Interviewer: We start with a 75-residue minibinder against the antibiotic biosynthesis monooxygenase of Fimbriiglobus ruber.

The target sequence is MFVSGITATAEDGSIVGQGDPDAKATQALKNIEVDRHLDSHACHAEVIRYKIAEGWEPAFEDAYRQAQTYLAKLPHCLGYELTRCLKESNRYVLLIRWESVDGHMKGFRGSPAFQPFVALIAPFFKQIEEMEHYEPTGIELTKAA

The starting binder is LPRRNLSSGARERLRRYYKRIFERLVDEAMESHRRAMAAIRAAGSPDAPREAEIVQDRYVGVLDRLLLFYMENVV

Predicted structure:
């Protein structure tokens, strides 16, 4: 296996483009072309699985209780839910439904809501077990209350 | 794609390797941010609120790039 992706990401978001705006823009475009061939208009589900350090579950839930207000304000966020595993109470799944990849990747990450959201959740980044994006299949039902 | 040809065991070891790097970089980013904010508070400059905003924005940018690294290499 190769280490170049780690070096480029860990160190070199700054190293390749440091001091040269044209080189930085060129590298960003290359990264988009190689790594991002997602349908930018497709609705998608983001699923994040956490395994929270024992005893920190209340702090984790409190962090998301605060952070949810920033998701709720976003027009491209169609909904979200944080659920806790019944058998292992320190395991969680966060589901966020995004209107589109562009709404998630550009709309949220470029909005004033992103900074406070990320800052609240950052202490738990190391406890992410999985993070994936899913395309809806059309098989779904939500019953009205 | 190079990873599609790996055994399932090798892919899992690679994911764990990248996850350890991610965790180290998160620790470094959080510690660097903590130090920068403490320095701003200690200086007590009239510009501290503006300086804190710049430092916070940079920190979030680093965290955003780390999440992209996770998506590309750990998942």
């Amino acid at each position: 296996m190769f280490v170049s992706g780690i070096t480029a990401t860990a160190e070199d978001g700054s190293i390749v483009g440091q001091g040269d705006p044209d080189a930085k823009a060129t590298q960003a475009l290359k990264n988009i072309e190689v790594d991002r061939h997602l349908d930018s208009h497709a609705c998608h589900a983001e699923v994040i699985r956490y395994k929270i350090a024992e005893g920190w579950e209340p702090a984790f839930e409190d962090a998301y209780r605060q952070a949810q207000t920033y998701l709720a304000k976003l027009p491209h966020c169609l909904g979200y839910e944080l659920t806790r595993c019944l058998k292992e109470s320190n395991r969680y799944v966060l589901l966020i439904r995004w209107e589109s990849v562009d709404g998630h990747m550009k709309g949220f990450r470029g909005s004033p809501a992103f900074q406070p959201f990320v800052a609240l959740i950052a202490p738990f980044f190391k406890q992410i077990e999985e993070m994936e994006h899913y395309e809806p299949t059309g098989i779904e039902l939500t019953k009205a209350a | 794609l190079p990873r599609r040809n790996l055994s399932s065991g090798a892919r899992e070891r690679l994911r764990r390797y990248y996850k350890r790097i991610f965790e180290r970089l998160v620790d470094e980013a959080m510690e660097s941010h903590r130090r920068a904010m403490a320095a701003i508070r200690a200086a007590g400059s009239p510009d501290a609120p503006r300086e804190a905003e710049i430092v916070q924005d940079r920190y979030v940018g680093v965290l955003d790039r780390l999440l992209l690294f996770y998506m590309e290499n750990v998942v």

How does it sit?

Designer: All structures and binding effects here are computed, not measured. Two binder helices lie against the target. On the first, Phe22 and Val26 cover target Phe125, and Asp27 forms a salt bridge with target Lys126. On the second, Val60, Leu63 and Leu67 meet a hydrophobic patch made of target Phe114, Val118, Ala122, Phe125 and Met131. Binder Asp64 pairs with target Arg109, while binder Tyr70 hydrogen-bonds to the target backbone at Ile128 and Glu129.

Interviewer: We compare each design with the best so far, the reference. What does Gln56His/Phe69Tyr do to the binder?

Designer: Predicted affinity falls. On the second helix, Gln56 rests against target Gln115, while Phe69 has no regular partner. The edited binder cannot be placed reliably, and neither edit can be blamed alone. The start remains the reference.

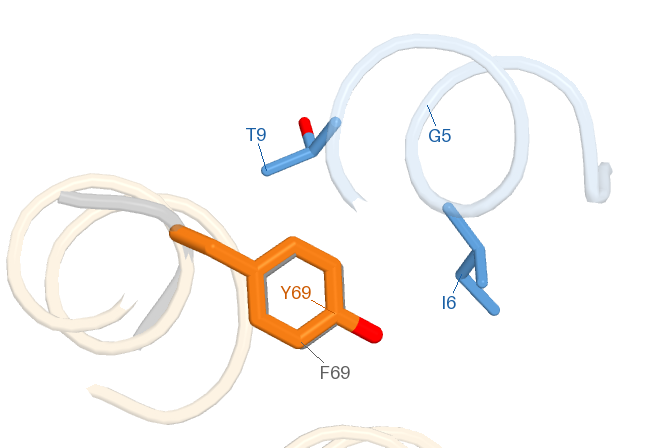
Phe69Tyr near target Gly5, Ile6 and Thr9, with the old side chain gray, the new one orange and target residues blue. Dashes in these pictures mark polar contacts in a single prediction; some don't hold up in repeat predictions, and the text doesn't count them.

Interviewer: What about Tyr18Thr/Leu68Phe?

Designer: The modelled interaction gets weaker, so both edits are dropped. Tyr18, on the first helix, makes no consistent target contact, and Leu68 only grazes target Arg36, Met105 and Arg109. With no dependable structure for this design, the cause stays open.

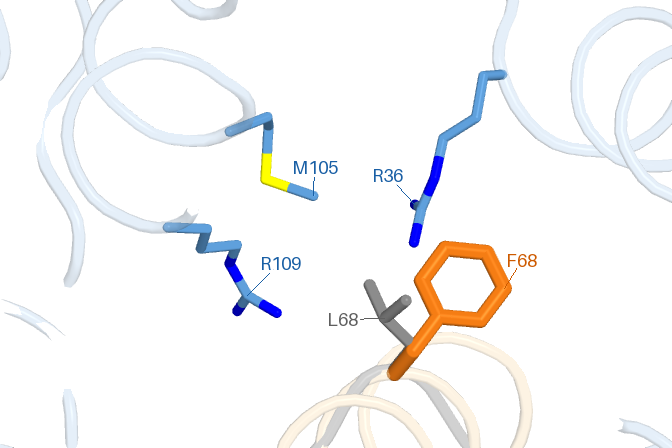
Leu68Phe beside target Arg36, Met105 and Arg109.

Interviewer: And Phe69Met alone?

Designer: It lowers predicted affinity and is not kept. A flexible chain replaces a ring with no regular target partner, and the binder's placement becomes uncertain. The contacts do not explain the loss.

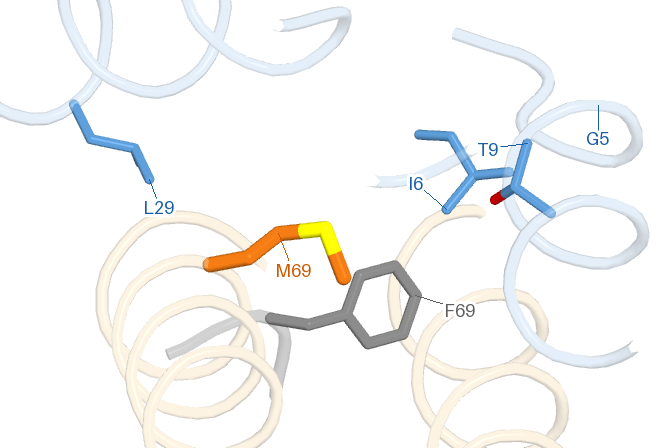
Phe69Met with target Gly5, Ile6, Thr9 and Leu29.

Interviewer: How does Ile21Phe fare?

Designer: Predicted affinity drops. Ile21 sits on the first helix against target Ile6. A bulkier ring may fit poorly there, though the new complex is too uncertain to show it. The isoleucine stays.

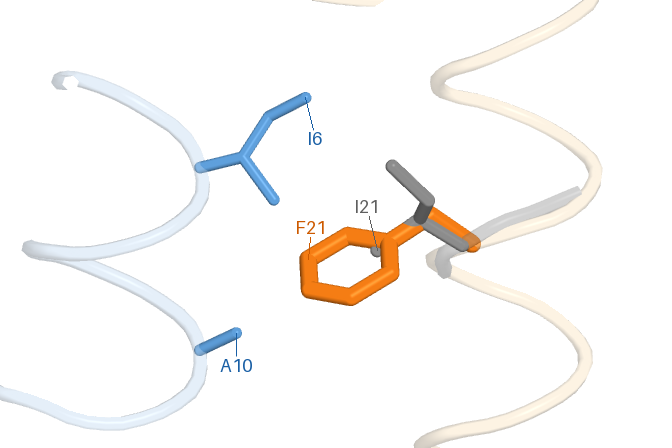
Ile21Phe near target Ile6 and Ala10.

Interviewer: And Ile21Tyr/Val26Phe?

Designer: The pair weakens the modelled interaction and is set aside. In the reference, Ile21 touches target Ile6, and Val26 nestles against target Phe125 and Lys126. Two aromatic rings could crowd those sites, but no trustworthy arrangement emerges to check that.

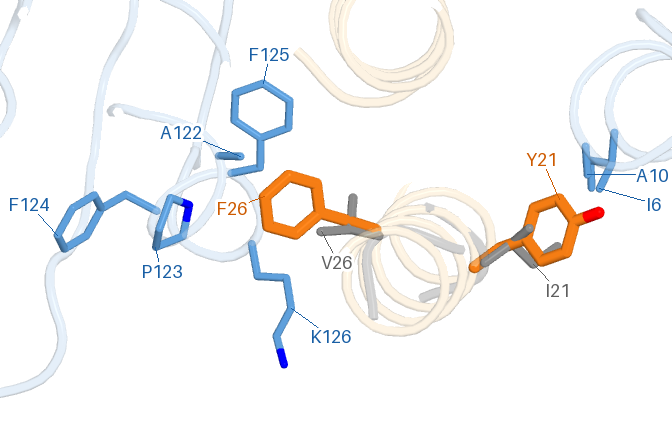
Ile21Tyr/Val26Phe with target residues including Ile6, Phe125 and Lys126.

Interviewer: What happens with Glu23Asp?

Designer: Predicted affinity rises sharply. This first-helix residue keeps its negative charge and its contact with target Lys126, but is one methylene shorter. The binder shifts: its Arg15 gains a hydrogen bond to the backbone of target Glu129, and its Lys19 switches backbone partners from target Ile128 to Lys126. Binder Asp64 loses its packing against target Arg109. The shorter acid plausibly lets the helix seat better. This design becomes the reference.

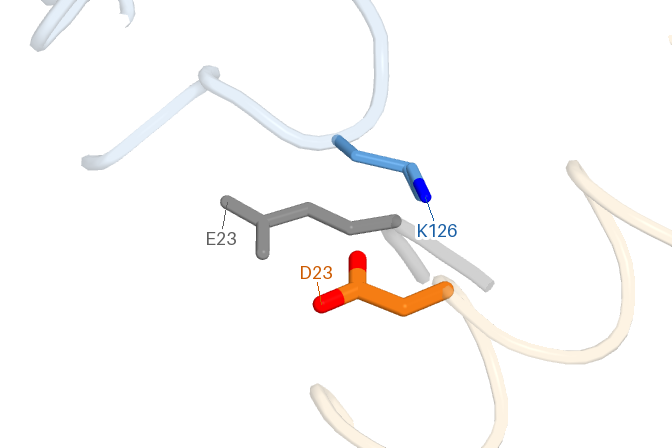
Glu23Asp beside target Lys126.

Interviewer: What does Gln56His/Leu63Met do on that background?

Designer: The modelled interaction gets much weaker, and neither edit is kept. Gln56 meets target Gln115, while Leu63 fits among target Val118, Ala122 and Phe125. The edited binder finds no well-defined position. Methionine may fill that patch less well, but His56 appears in an earlier weaker design too, so either could be responsible.

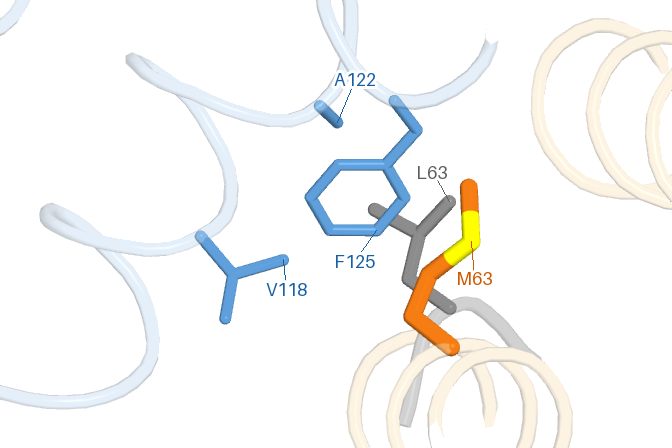
Leu63Met among target Val118, Ala122 and Phe125.

Interviewer: And Phe69Asn?

Designer: Predicted affinity falls steeply, so Phe69 stays. Its ring only brushes target Ile32 in the reference, yet with a small polar amide there the binding mode is unresolved. Since methionine also does worse, the ring may support the binder's shape in a way the contacts miss.

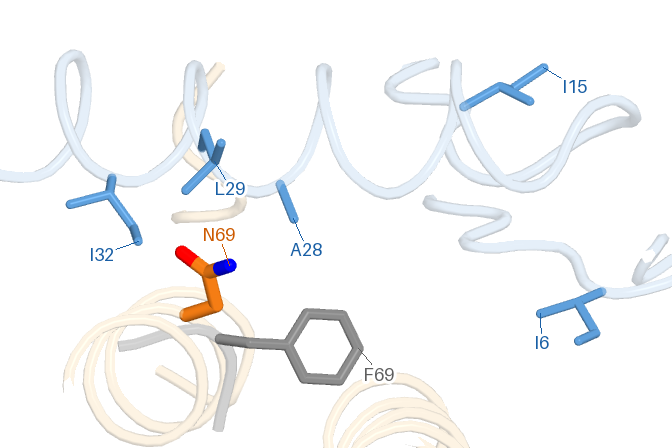
Phe69Asn with target residues including Leu29 and Ile32.

Interviewer: What comes of Val62Thr/Arg65Ala?

Designer: Predicted affinity is about unchanged. As the binder shifts, its position 62 trades a glancing contact with target Gly5 for one with Ala25, and its position 65 moves from target Gly5 to Leu29. These second-helix exchanges bring no net benefit, and the reference stands.

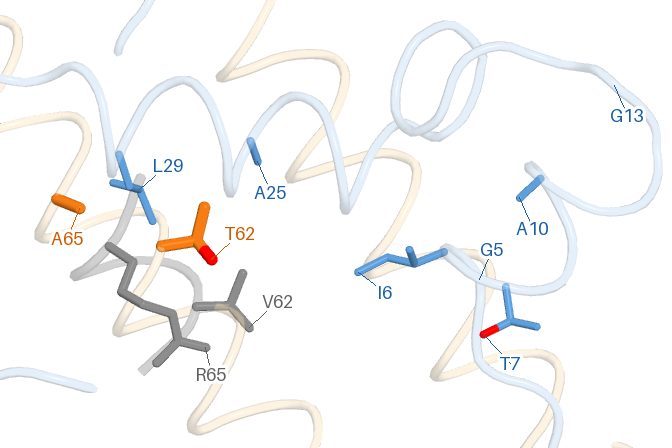
Val62Thr/Arg65Ala with target residues including Gly5, Ala25 and Leu29.

Interviewer: How about Glu28Gln?

Designer: The modelled interaction is about as strong as before. The binder moves, but neither the acid nor the neutral amide at this first-helix position holds on to the target, which may be why the charge matters little. The edit is not carried forward.

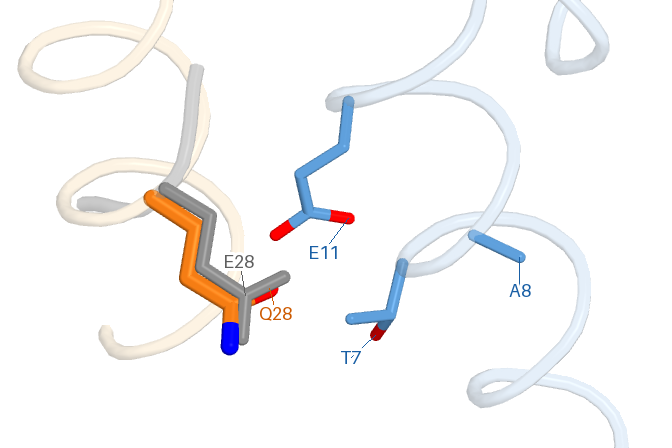
Glu28Gln with target Thr7, Ala8 and Glu11.

Interviewer: And Leu66Val?

Designer: It brings a large fall in predicted affinity. Leu66 reaches from the second helix to target Ile6, and the shorter valine loses that contact. The binder repositions, gaining a salt bridge from its Arg15 to target Glu132 and contacts from its Lys19 to target Ile128. However, Arg15 loses its bond to target Glu129, and binder Gln56 and Val60 leave target Gln115 and Phe114. Leucine's reach seems to hold the helix in place, and it stays.

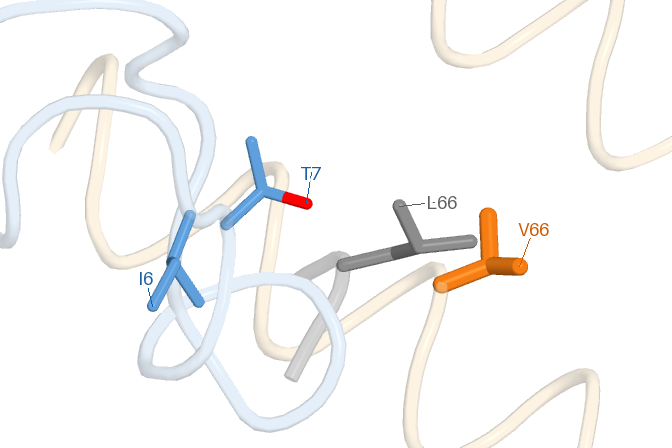
Leu66Val near target Ile6 and Thr7.

Interviewer: What does Leu25Gly/Val75Asn do?

Designer: The modelled interaction gets stronger. Val75, at the binder's tail, only skims target Glu132, whereas asparagine lies against target Met131 and hydrogen-bonds to its backbone. On the first helix, glycine gives up Leu25's faint contacts with target Ile6 and Ile15. An amide suits an exposed strand backbone, but the binder also shifts, and the edits' contributions cannot be separated. Both enter the reference.

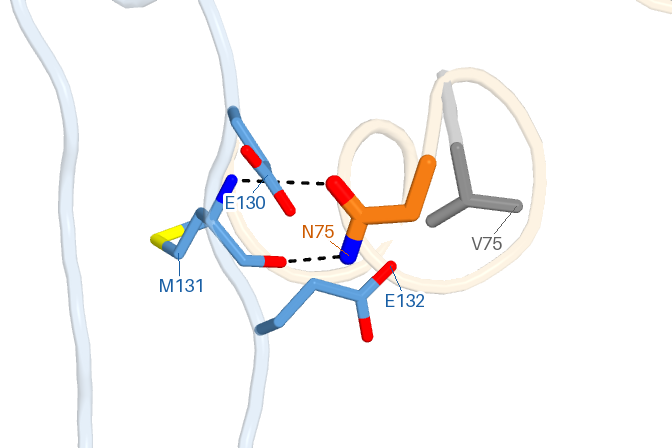
Val75Asn beside target Glu130, Met131 and Glu132.

Interviewer: And Val60Phe/Glu72Arg?

Designer: Predicted affinity is far lower, and the pair is dropped. Val60 fits against target Phe114, Gln115 and Val118, and binder Glu72 lies near the like-charged target Glu33. Arginine might relieve that repulsion while phenylalanine overfills the valine's site, but that is conjecture without a reliable model of the complex.

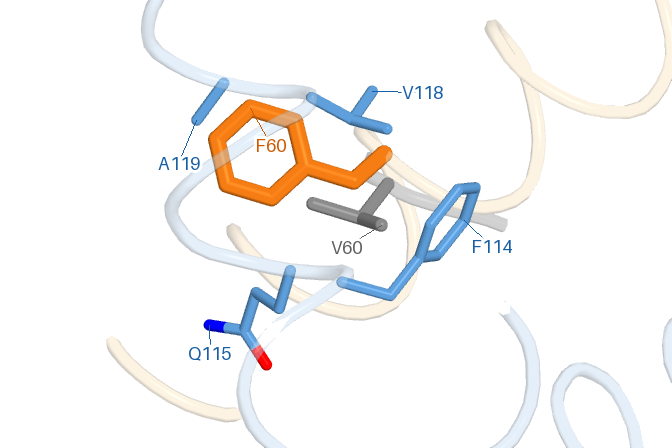
Val60Phe with target Phe114, Gln115, Val118 and Ala119.

Interviewer: What about Arg65Ala by itself?

Designer: The modelled interaction weakens greatly, so Arg65 is retained. Neither side chain has a lasting target contact here, suggesting an indirect effect. The binder shifts, and although its Lys19 gains a backbone bond to target Ile128, its Tyr70 lets go of that residue and its Met30 leaves target Pro123. The same edit is tolerated alongside Val62Thr on the earlier reference, so context appears to matter.

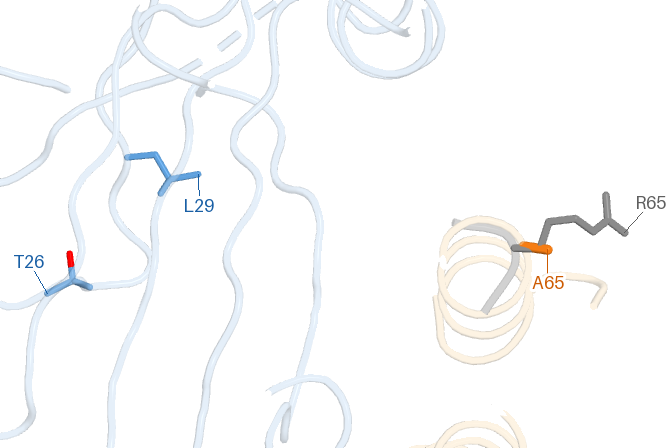
Arg65Ala near target Thr26 and Leu29.

Interviewer: How does Phe22Met/Leu67Ile turn out?

Designer: Predicted affinity drops a long way. Phe22 and Leu67 meet target Phe125 from different helices, and Leu67 also touches target Met131. Both replacements are hydrophobic, yet no convincing placement results, which hints that shape matters too. The reference holds.

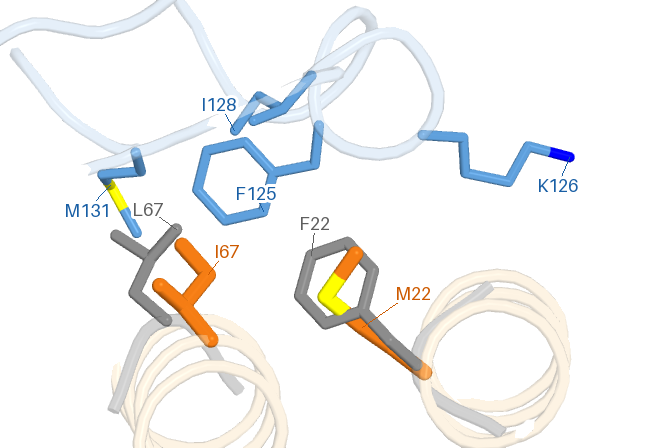
Phe22Met/Leu67Ile with target Phe125, Lys126, Ile128 and Met131.

Interviewer: And Leu68Asp?

Designer: Predicted affinity rises. Leucine makes only marginal contact with target Arg109, while aspartate forms a salt bridge with it as the binder adjusts. Binder Asp64 lies one helical turn away, so the arginine now has two acidic partners, a likely source of the gain. This becomes the reference.

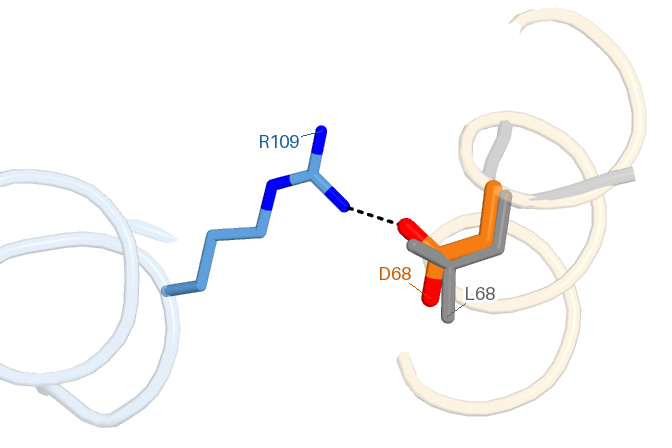
Leu68Asp beside target Arg109.

Interviewer: What happens with Arg20Phe/Gly25Phe?

Designer: Predicted affinity stays roughly level. Despite a shift of the binder, neither first-helix position engages the target consistently before or after, so the rings apparently find nothing useful to cover. They are not kept.

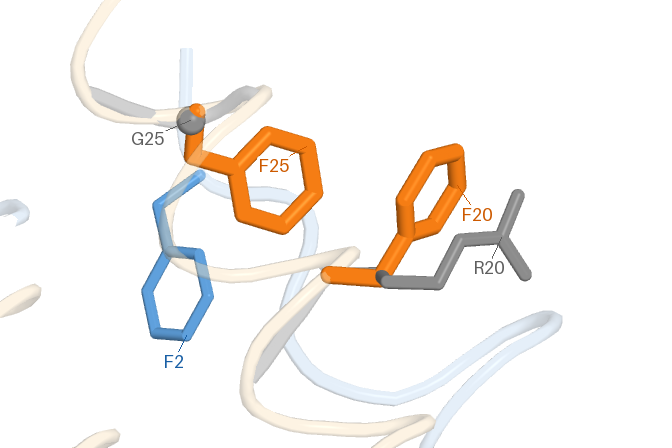
Arg20Phe/Gly25Phe with target Phe2.

Interviewer: And Asp23Val/Tyr70Lys?

Designer: The modelled interaction becomes far weaker, leaving the reference as it is. Val23 still touches target Lys126. Tyr70 bonds to the backbone of target Ile128, Glu129 and Glu130 and lies against Met131, but lysine keeps only the Ile128 contacts. Binder Lys19 also loses its bond to target Lys126, and binder Leu63 leaves target Ala122. New packing by binder Asp64 and Asn75, against target Arg109 and Glu130, does not compensate. Losing the ring and its hydroxyl is a plausible cause, though losing Asp23 may contribute.

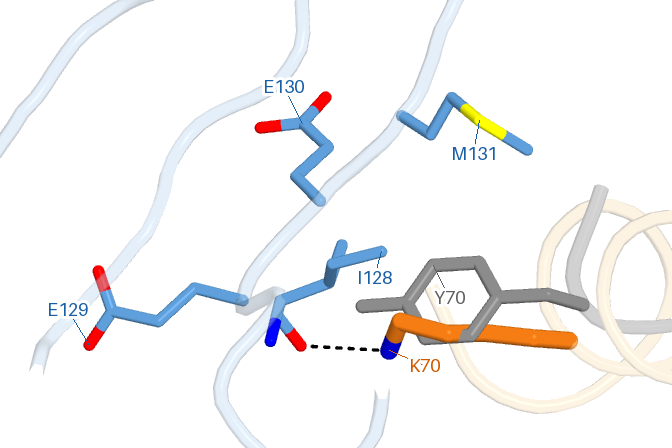
Tyr70Lys along target Ile128, Glu129, Glu130 and Met131.

Interviewer: Which design is best overall?

Designer: The one carrying Glu23Asp/Leu25Gly/Leu68Asp/Val75Asn. Its predicted affinity is far above the start's, and its interface is modelled with confidence.

Its sequence is LPRRNLSSGARERLRRYYKRIFDRGVDEAMESHRRAMAAIRAAGSPDAPREAEIVQDRYVGVLDRLLDFYMENVN

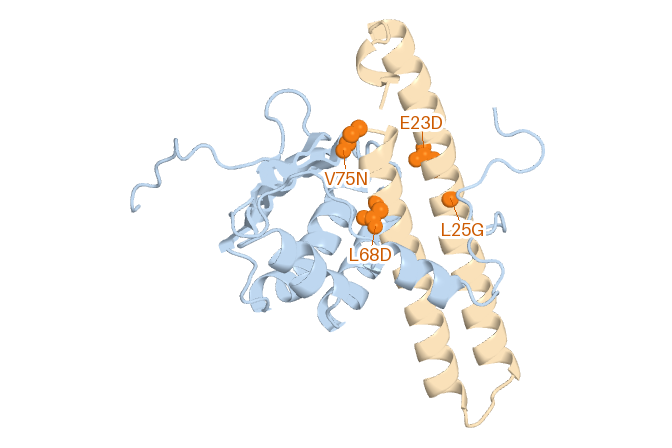
The whole final complex, with the target pale blue, the binder pale orange and side chains that differ from the start as orange spheres.

Interviewer: So what does this target want from a binder?

Designer: The predictions favor a closely fitted hydrophobic center, with binder Phe22, Val26, Val60, Leu63 and Leu67 over the patch around target Phe114, Val118 and Phe125. Beside it they favor short acids facing positive charges: binder Asp23 and Asp27 at target Lys126, and binder Asp64 and Asp68 at target Arg109. The target backbone from Lys126 to Met131 takes hydrogen bonds from binder Arg15, Lys19, Tyr70 and Asn75.

They argue against shortening binder Leu66 or replacing Phe69, and for keeping Arg65, which in the final complex hydrogen-bonds to target Thr26 and touches target Leu29. Designs that enlarge or reshape the hydrophobic center, or replace Tyr70, also lose predicted affinity, though that evidence comes from paired edits.